# Mutating a nanobody against a PTS EIIA domain

The target is a PTS EIIA type-2 domain-containing protein from a Poribacteria bacterium, and the sequence shown may be one domain of it. The binding site is a helical surface together with neighboring loop and strand residues.

Target sequence: MNLSEALMAGGIKELSSSEKYGAINELIELADQKGLLNDKAKFKEAVVNRERQQSTGLENGVAVPHALSEGVREVFACLGISKDGVEFQTLDGKPAKLIFLIGAPPAMNTDYLSVLSKVARMFIRPEMRRKVLEAPSPEDVMRIIKEEELRMSGGVLFR

Starting nanobody: QVQLVESGGGLVQTGGSLRLSCAASGRTPIIRAMGWFRQAPGKEREFVSSIEWSDDSTFYANSVKGRFTISRDNAKNTVYLQMNSLKAEDTAVYYCAASVFGGVGYDSPIMYHYWGQGTQVTVSS

On the target, the site includes a helical stretch from Tyr112 to Ile124, Arg50 and Gln53 on another helix, strand residue His66, and loop residues such as Gln54, Glu59, Val64 and Leu91. Numbering runs sequentially along each chain and follows no antibody scheme. All structures and binding outcomes here are computed predictions, with no measurements behind them.

## Serine 108 to tyrosine

Q: The binder's Ser108, in CDR3, only grazes target Leu113. What does mutating it to tyrosine do?

A: Predicted affinity is about the same, so the starting design stays. Tyr108 rests against target Leu113, but the added contact apparently contributes little.

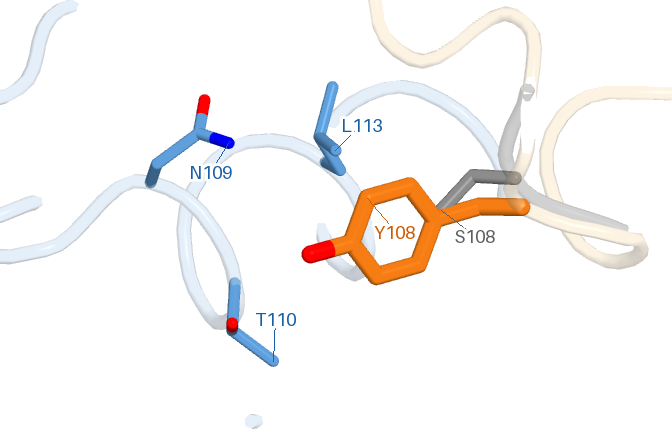
Serine 108 to tyrosine, with the old side chain gray, the new one orange, and target Asn109, Thr110 and Leu113 blue. Each close-up shows one of several predicted models, with close polar atoms joined by dashes; only those that persist from model to model count as bonds in the text.

## Proline 29 to leucine

Q: In the binder's CDR1, Pro29 brushes target Glu59 and Leu91. How does leucine compare?

A: The predicted effect is neutral, and the mutation is dropped. Leu29 makes only slight contact with target Leu91, probably too little to matter.

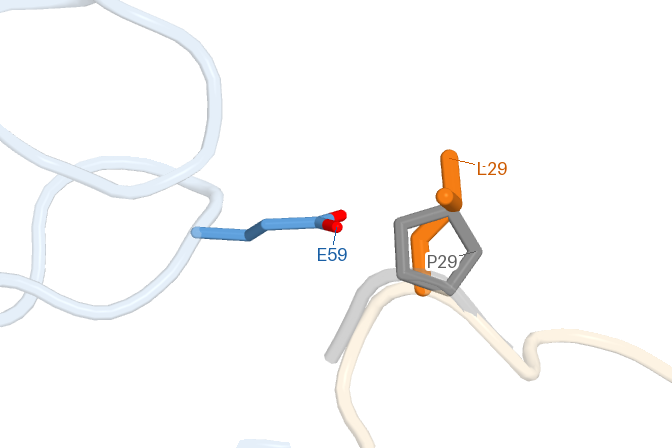
Proline 29 to leucine, beside target Glu59.

## Methionine 111 to tyrosine

Q: Binder Met111, in CDR3, lies against target Leu113 and Leu116. What happens with tyrosine there?

A: The variant is predicted to bind far worse, so methionine stays. No reliable binding arrangement emerges. A rigid ring may fit these leucines less easily than a flexible chain does.

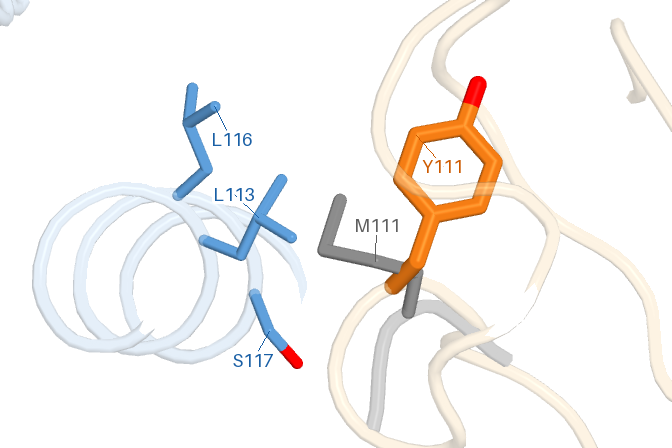
Methionine 111 to tyrosine, with target Leu113, Leu116 and Ser117.

## Histidine 113 to serine

Q: The binder's His113, also in CDR3, sits on target Ala120 and Arg121. How does serine fare?

A: Predicted affinity is lower, and the mutation is rejected. The variant's placement is uncertain, but serine is probably too small to cover the helix surface as the ring does.

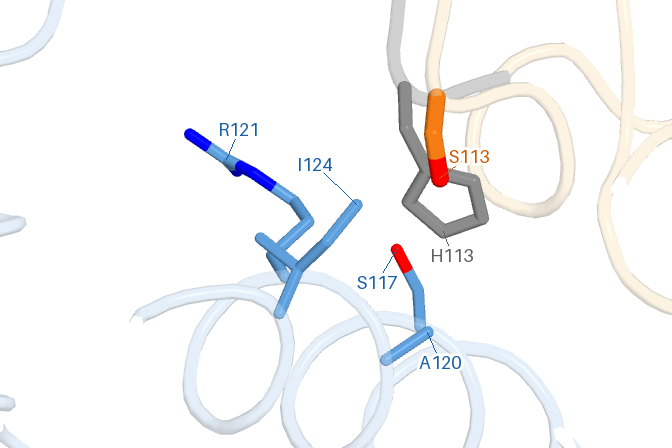
Histidine 113 to serine, with target Ser117, Ala120, Arg121 and Ile124.

## Glycine 102 to tryptophan

Q: The backbone of binder Gly102, in CDR3, hydrogen bonds to target Arg50. What follows from mutating it to tryptophan?

A: The modelled interaction gets much weaker, and glycine is retained. The complex cannot be modelled confidently. There may be no room for a side chain, or the loop may need glycine's unusual backbone freedom.

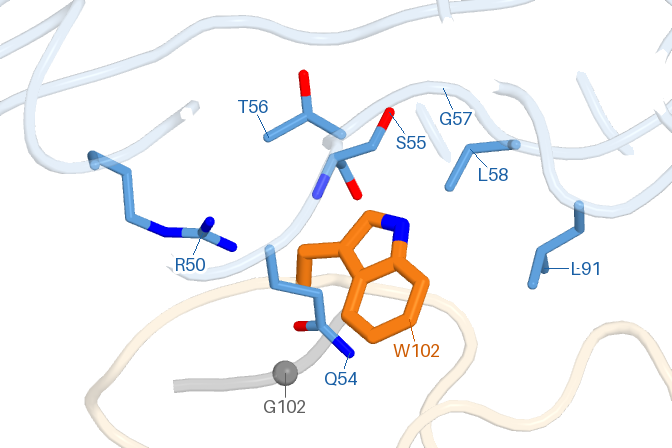
Glycine 102 to tryptophan, laid onto the earlier design's pose near target Arg50, Gln54 to Leu58, and Leu91.

## Arginine 32 to lysine and glycine 105 to leucine

Q: Binder Arg32, in CDR1, hydrogen bonds to the backbone of target Ser55 and Gly57 and leans on Leu91. Binder Gly105, in CDR3, skims target Leu113. What if they become lysine and leucine, respectively?

A: The predicted effect is strongly negative, and neither mutation is kept. No dependable pose is found. Lysine may fail to reproduce arginine's hydrogen bonds, or leucine may distort CDR3, but the variant cannot separate these possibilities.

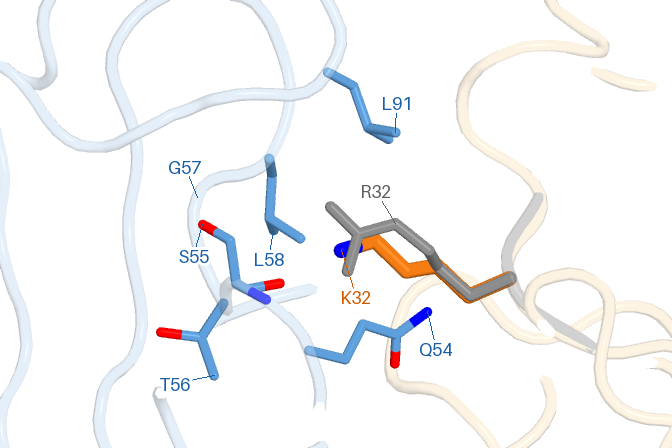
Arginine 32 to lysine, laid onto the earlier design's pose near target Gln54 to Leu58 and Leu91.

## Proline 109 to glutamate

Q: The binder's Pro109, in CDR3, has no consistent contact with the target. Does glutamate make a difference?

A: The mutation is predicted to improve binding, and this variant becomes the best design so far. Glu109 has no consistent contact either. Nearby, binder Ile110 gains contact with target Leu113, while binder Met111 loses contact with target Leu116. Removing proline may let the loop settle differently, though the contacts alone do not explain the gain.

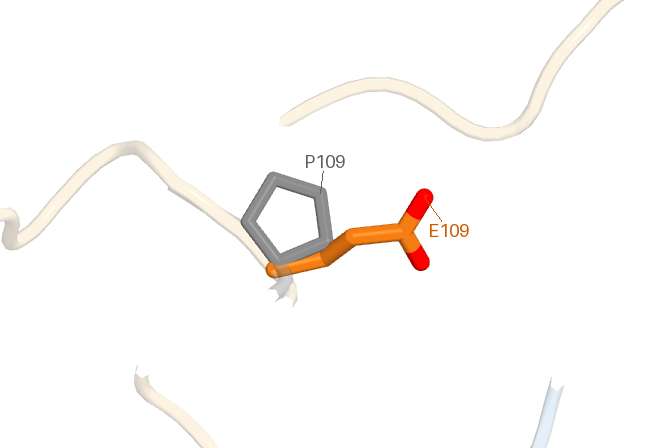
Proline 109 to glutamate, with no target residue close enough to draw.

## Glycine 105 to tyrosine and isoleucine 110 to proline

Q: Binder Gly105 lightly touches target Leu113. Binder Ile110, also in CDR3, nestles against target Leu113 and Ser114, and its backbone hydrogen bonds to Ser117. What do tyrosine at 105 and proline at 110 do together?

A: Predicted affinity is far lower, so both are discarded. The new contacts cannot be assigned reliably. Proline could disturb the packing and backbone geometry at 110, but tyrosine could also be responsible.

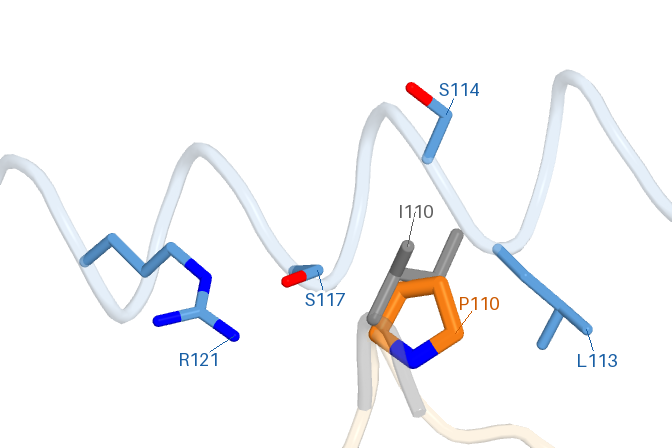
Isoleucine 110 to proline, with target Leu113, Ser114, Ser117 and Arg121.

## Serine 54 to arginine

Q: In the binder's CDR2, Ser54 just reaches target Gln54. What is the effect of the longer arginine?

A: The modelled interaction is essentially unchanged, and the best design so far keeps serine. Arg54 lies along target Gln54, a contact that seems to add little in this variant.

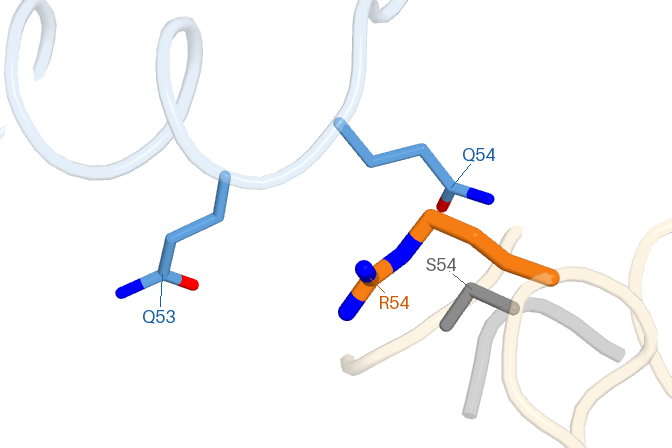
Serine 54 to arginine, with target Gln53 and Gln54.

## Arginine 27 to serine

Q: Binder Arg27, in CDR1, forms a salt bridge with target Glu59. What happens when it becomes serine?

A: The variant is predicted to bind about equally well and is not carried forward. The salt bridge is gone, and Ser27 only grazes target Glu59. The charge pair may gain little over each side chain interacting with water.

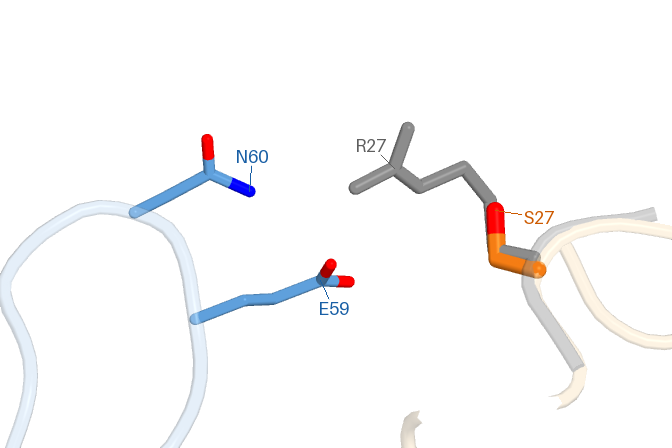
Arginine 27 to serine, with target Glu59 and Asn60.

## Arginine 32 to glutamate and glycine 102 to aspartate

Q: Binder Arg32 rests on target Gln54 and Leu91 and hydrogen bonds to the backbone of Ser55 and Gly57. The backbone of binder Gly102 bonds to target Arg50. How do glutamate at 32 and aspartate at 102 fare?

A: The pair is predicted to impair binding severely and is rejected. The binder has no well-defined placement. Glutamate cannot donate arginine's hydrogen bonds, and aspartate may crowd the space near target Arg50 despite its complementary charge. Either or both could explain the loss.

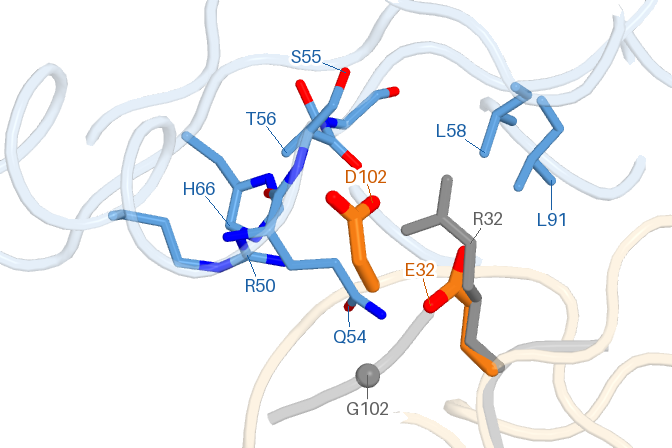
Glycine 102 to aspartate and arginine 32 to glutamate, laid onto the earlier design's pose near target Arg50, Gln54, Ser55, His66 and Leu91.

## Isoleucine 110 to lysine

Q: Binder Ile110 contacts target Leu113 and Ser114, with a backbone hydrogen bond to Ser117. What does lysine do here?

A: Predicted binding is much worse, so isoleucine remains. No trustworthy pose results. A likely reason is the cost of placing a charge where a nonpolar side chain meets the helix.

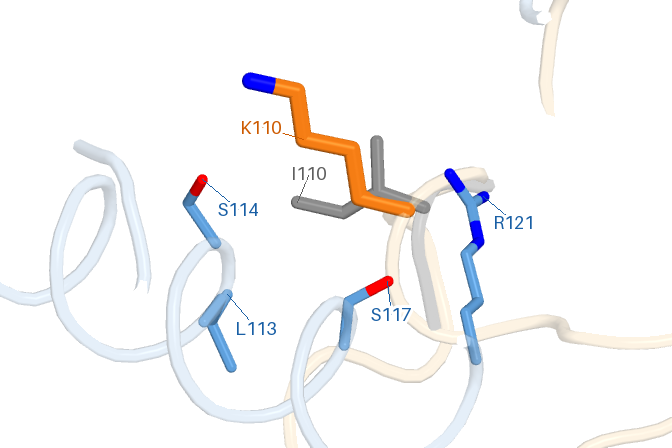
Isoleucine 110 to lysine, with target Leu113, Ser114, Ser117 and Arg121.

## Glycine 102 to arginine

Q: Binder Gly102 makes its backbone hydrogen bond to target Arg50. How does the arginine variant compare?

A: Its predicted affinity is far lower, and glycine stays. The bound arrangement is uncertain. Repulsion from target Arg50 may contribute, but the large loss with uncharged tryptophan suggests a broader problem of space or backbone shape.

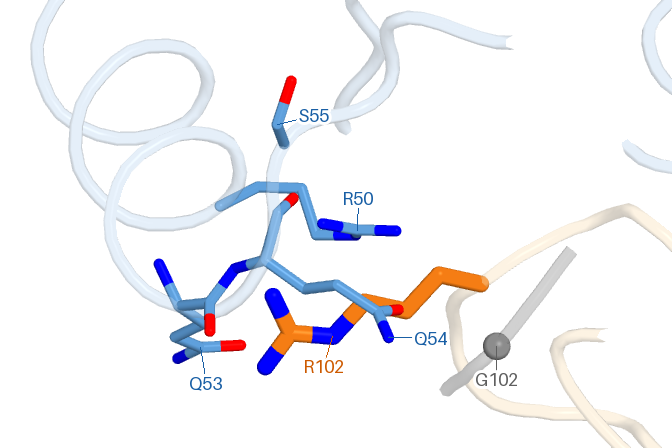
Glycine 102 to arginine, laid onto the earlier design's pose near target Arg50, Gln53, Gln54 and Ser55.

## Histidine 113 to phenylalanine

Q: Binder His113 covers target Ala120 and Arg121. What happens with phenylalanine in its place?

A: The modelled interaction gets stronger, and Phe113 joins Glu109 in the best design so far. The new ring keeps those contacts and also reaches target Ser117. Together with the serine result, this suggests that a broad, nonpolar ring suits this patch of helix.

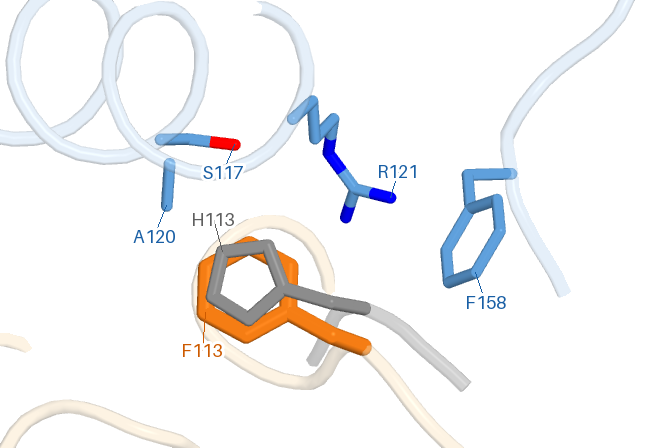
Histidine 113 to phenylalanine, with target Ser117, Ala120, Arg121 and Phe158.

## Proline 29 to phenylalanine and serine 54 to arginine

Q: Binder Pro29 makes slight contact with target Leu91, as binder Ser54 does with target Gln54. What comes of pairing phenylalanine at 29 with arginine at 54?

A: The predicted effect is positive, and both mutations are carried forward. Phe29 only brushes target Glu59 and Leu91, while Arg54 lies against target Gln53 and Gln54. That wider contact may help, but arginine alone is neutral in an earlier design and Phe29 is never tested alone, so neither can take the credit.

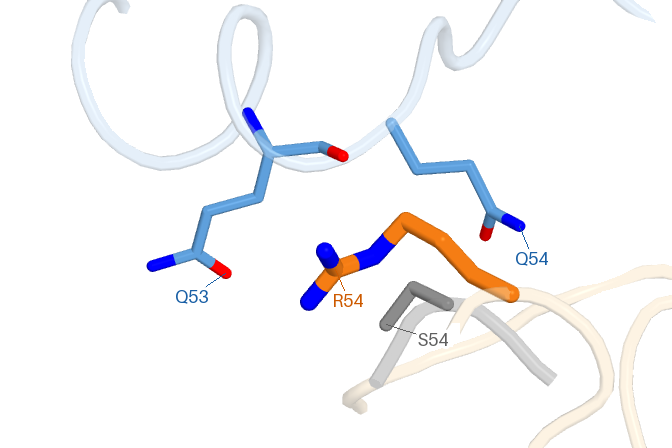
Serine 54 to arginine, beside target Gln53 and Gln54.

## Isoleucine 110 to alanine

Q: Binder Ile110 now fits against target Leu113, Ser114 and Ser117, and its backbone hydrogen bonds to Ser117 and Arg121. What does alanine change?

A: This variant is predicted to bind worse and is set aside. Ala110 keeps the backbone hydrogen bonds but loses the packing, which suggests that isoleucine's nonpolar bulk matters in itself.

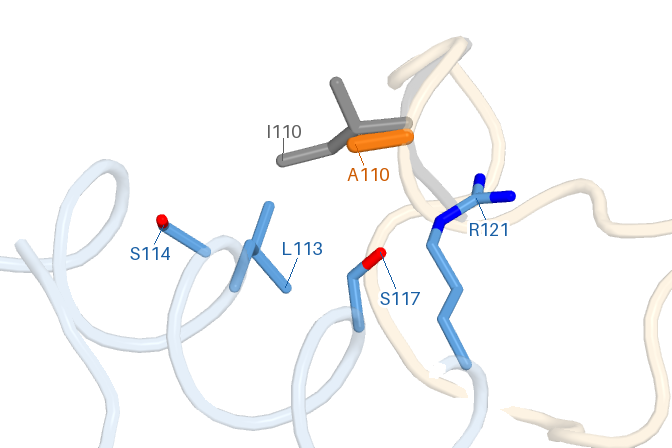
Isoleucine 110 to alanine, with target Leu113, Ser114, Ser117 and Arg121.

## The final design

The best design overall combines proline 29 to phenylalanine, serine 54 to arginine, proline 109 to glutamate and histidine 113 to phenylalanine. It is predicted to bind far better than the starting nanobody, with moderate confidence in the modelled interface.

Final sequence: QVQLVESGGGLVQTGGSLRLSCAASGRTFIIRAMGWFRQAPGKEREFVSSIEWRDDSTFYANSVKGRFTISRDNAKNTVYLQMNSLKAEDTAVYYCAASVFGGVGYDSEIMYFYWGQGTQVTVSS

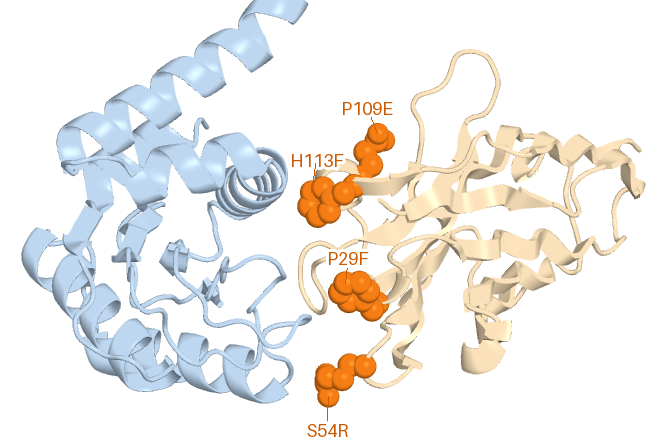
The whole final complex, with the target pale blue, the binder pale orange, and side chains that differ from the start as orange spheres.

## What this target wants from a binder

The predictions favor a CDR3 that lays nonpolar side chains along the target helix from Leu113 to Arg121. On the binder, that means branched isoleucine at 110, flexible methionine at 111 and a phenylalanine ring at 113, supported by backbone hydrogen bonds from positions 110 and 112. They also favor glycine at 102, whose backbone meets target Arg50. Binder Phe101 contacts target Val64, His66, Leu116 and Ala120, though no variant tests it.

Around this core, the predictions prefer glutamate to proline at binder position 109, and they favor Phe29 and Arg54 as a pair. Binder Arg32 seems worth keeping beside target Gln54 and Leu91, although it is only ever mutated alongside another residue. The salt bridge from binder Arg27 and extra packing at 108 appear to matter little.

The binder mutations to avoid, on these predictions, are a side chain at 102, lysine or alanine at 110, tyrosine at 111 and serine at 113. Proline at 110 and bulky residues at 105 are also suspect, though only on the evidence of paired mutations.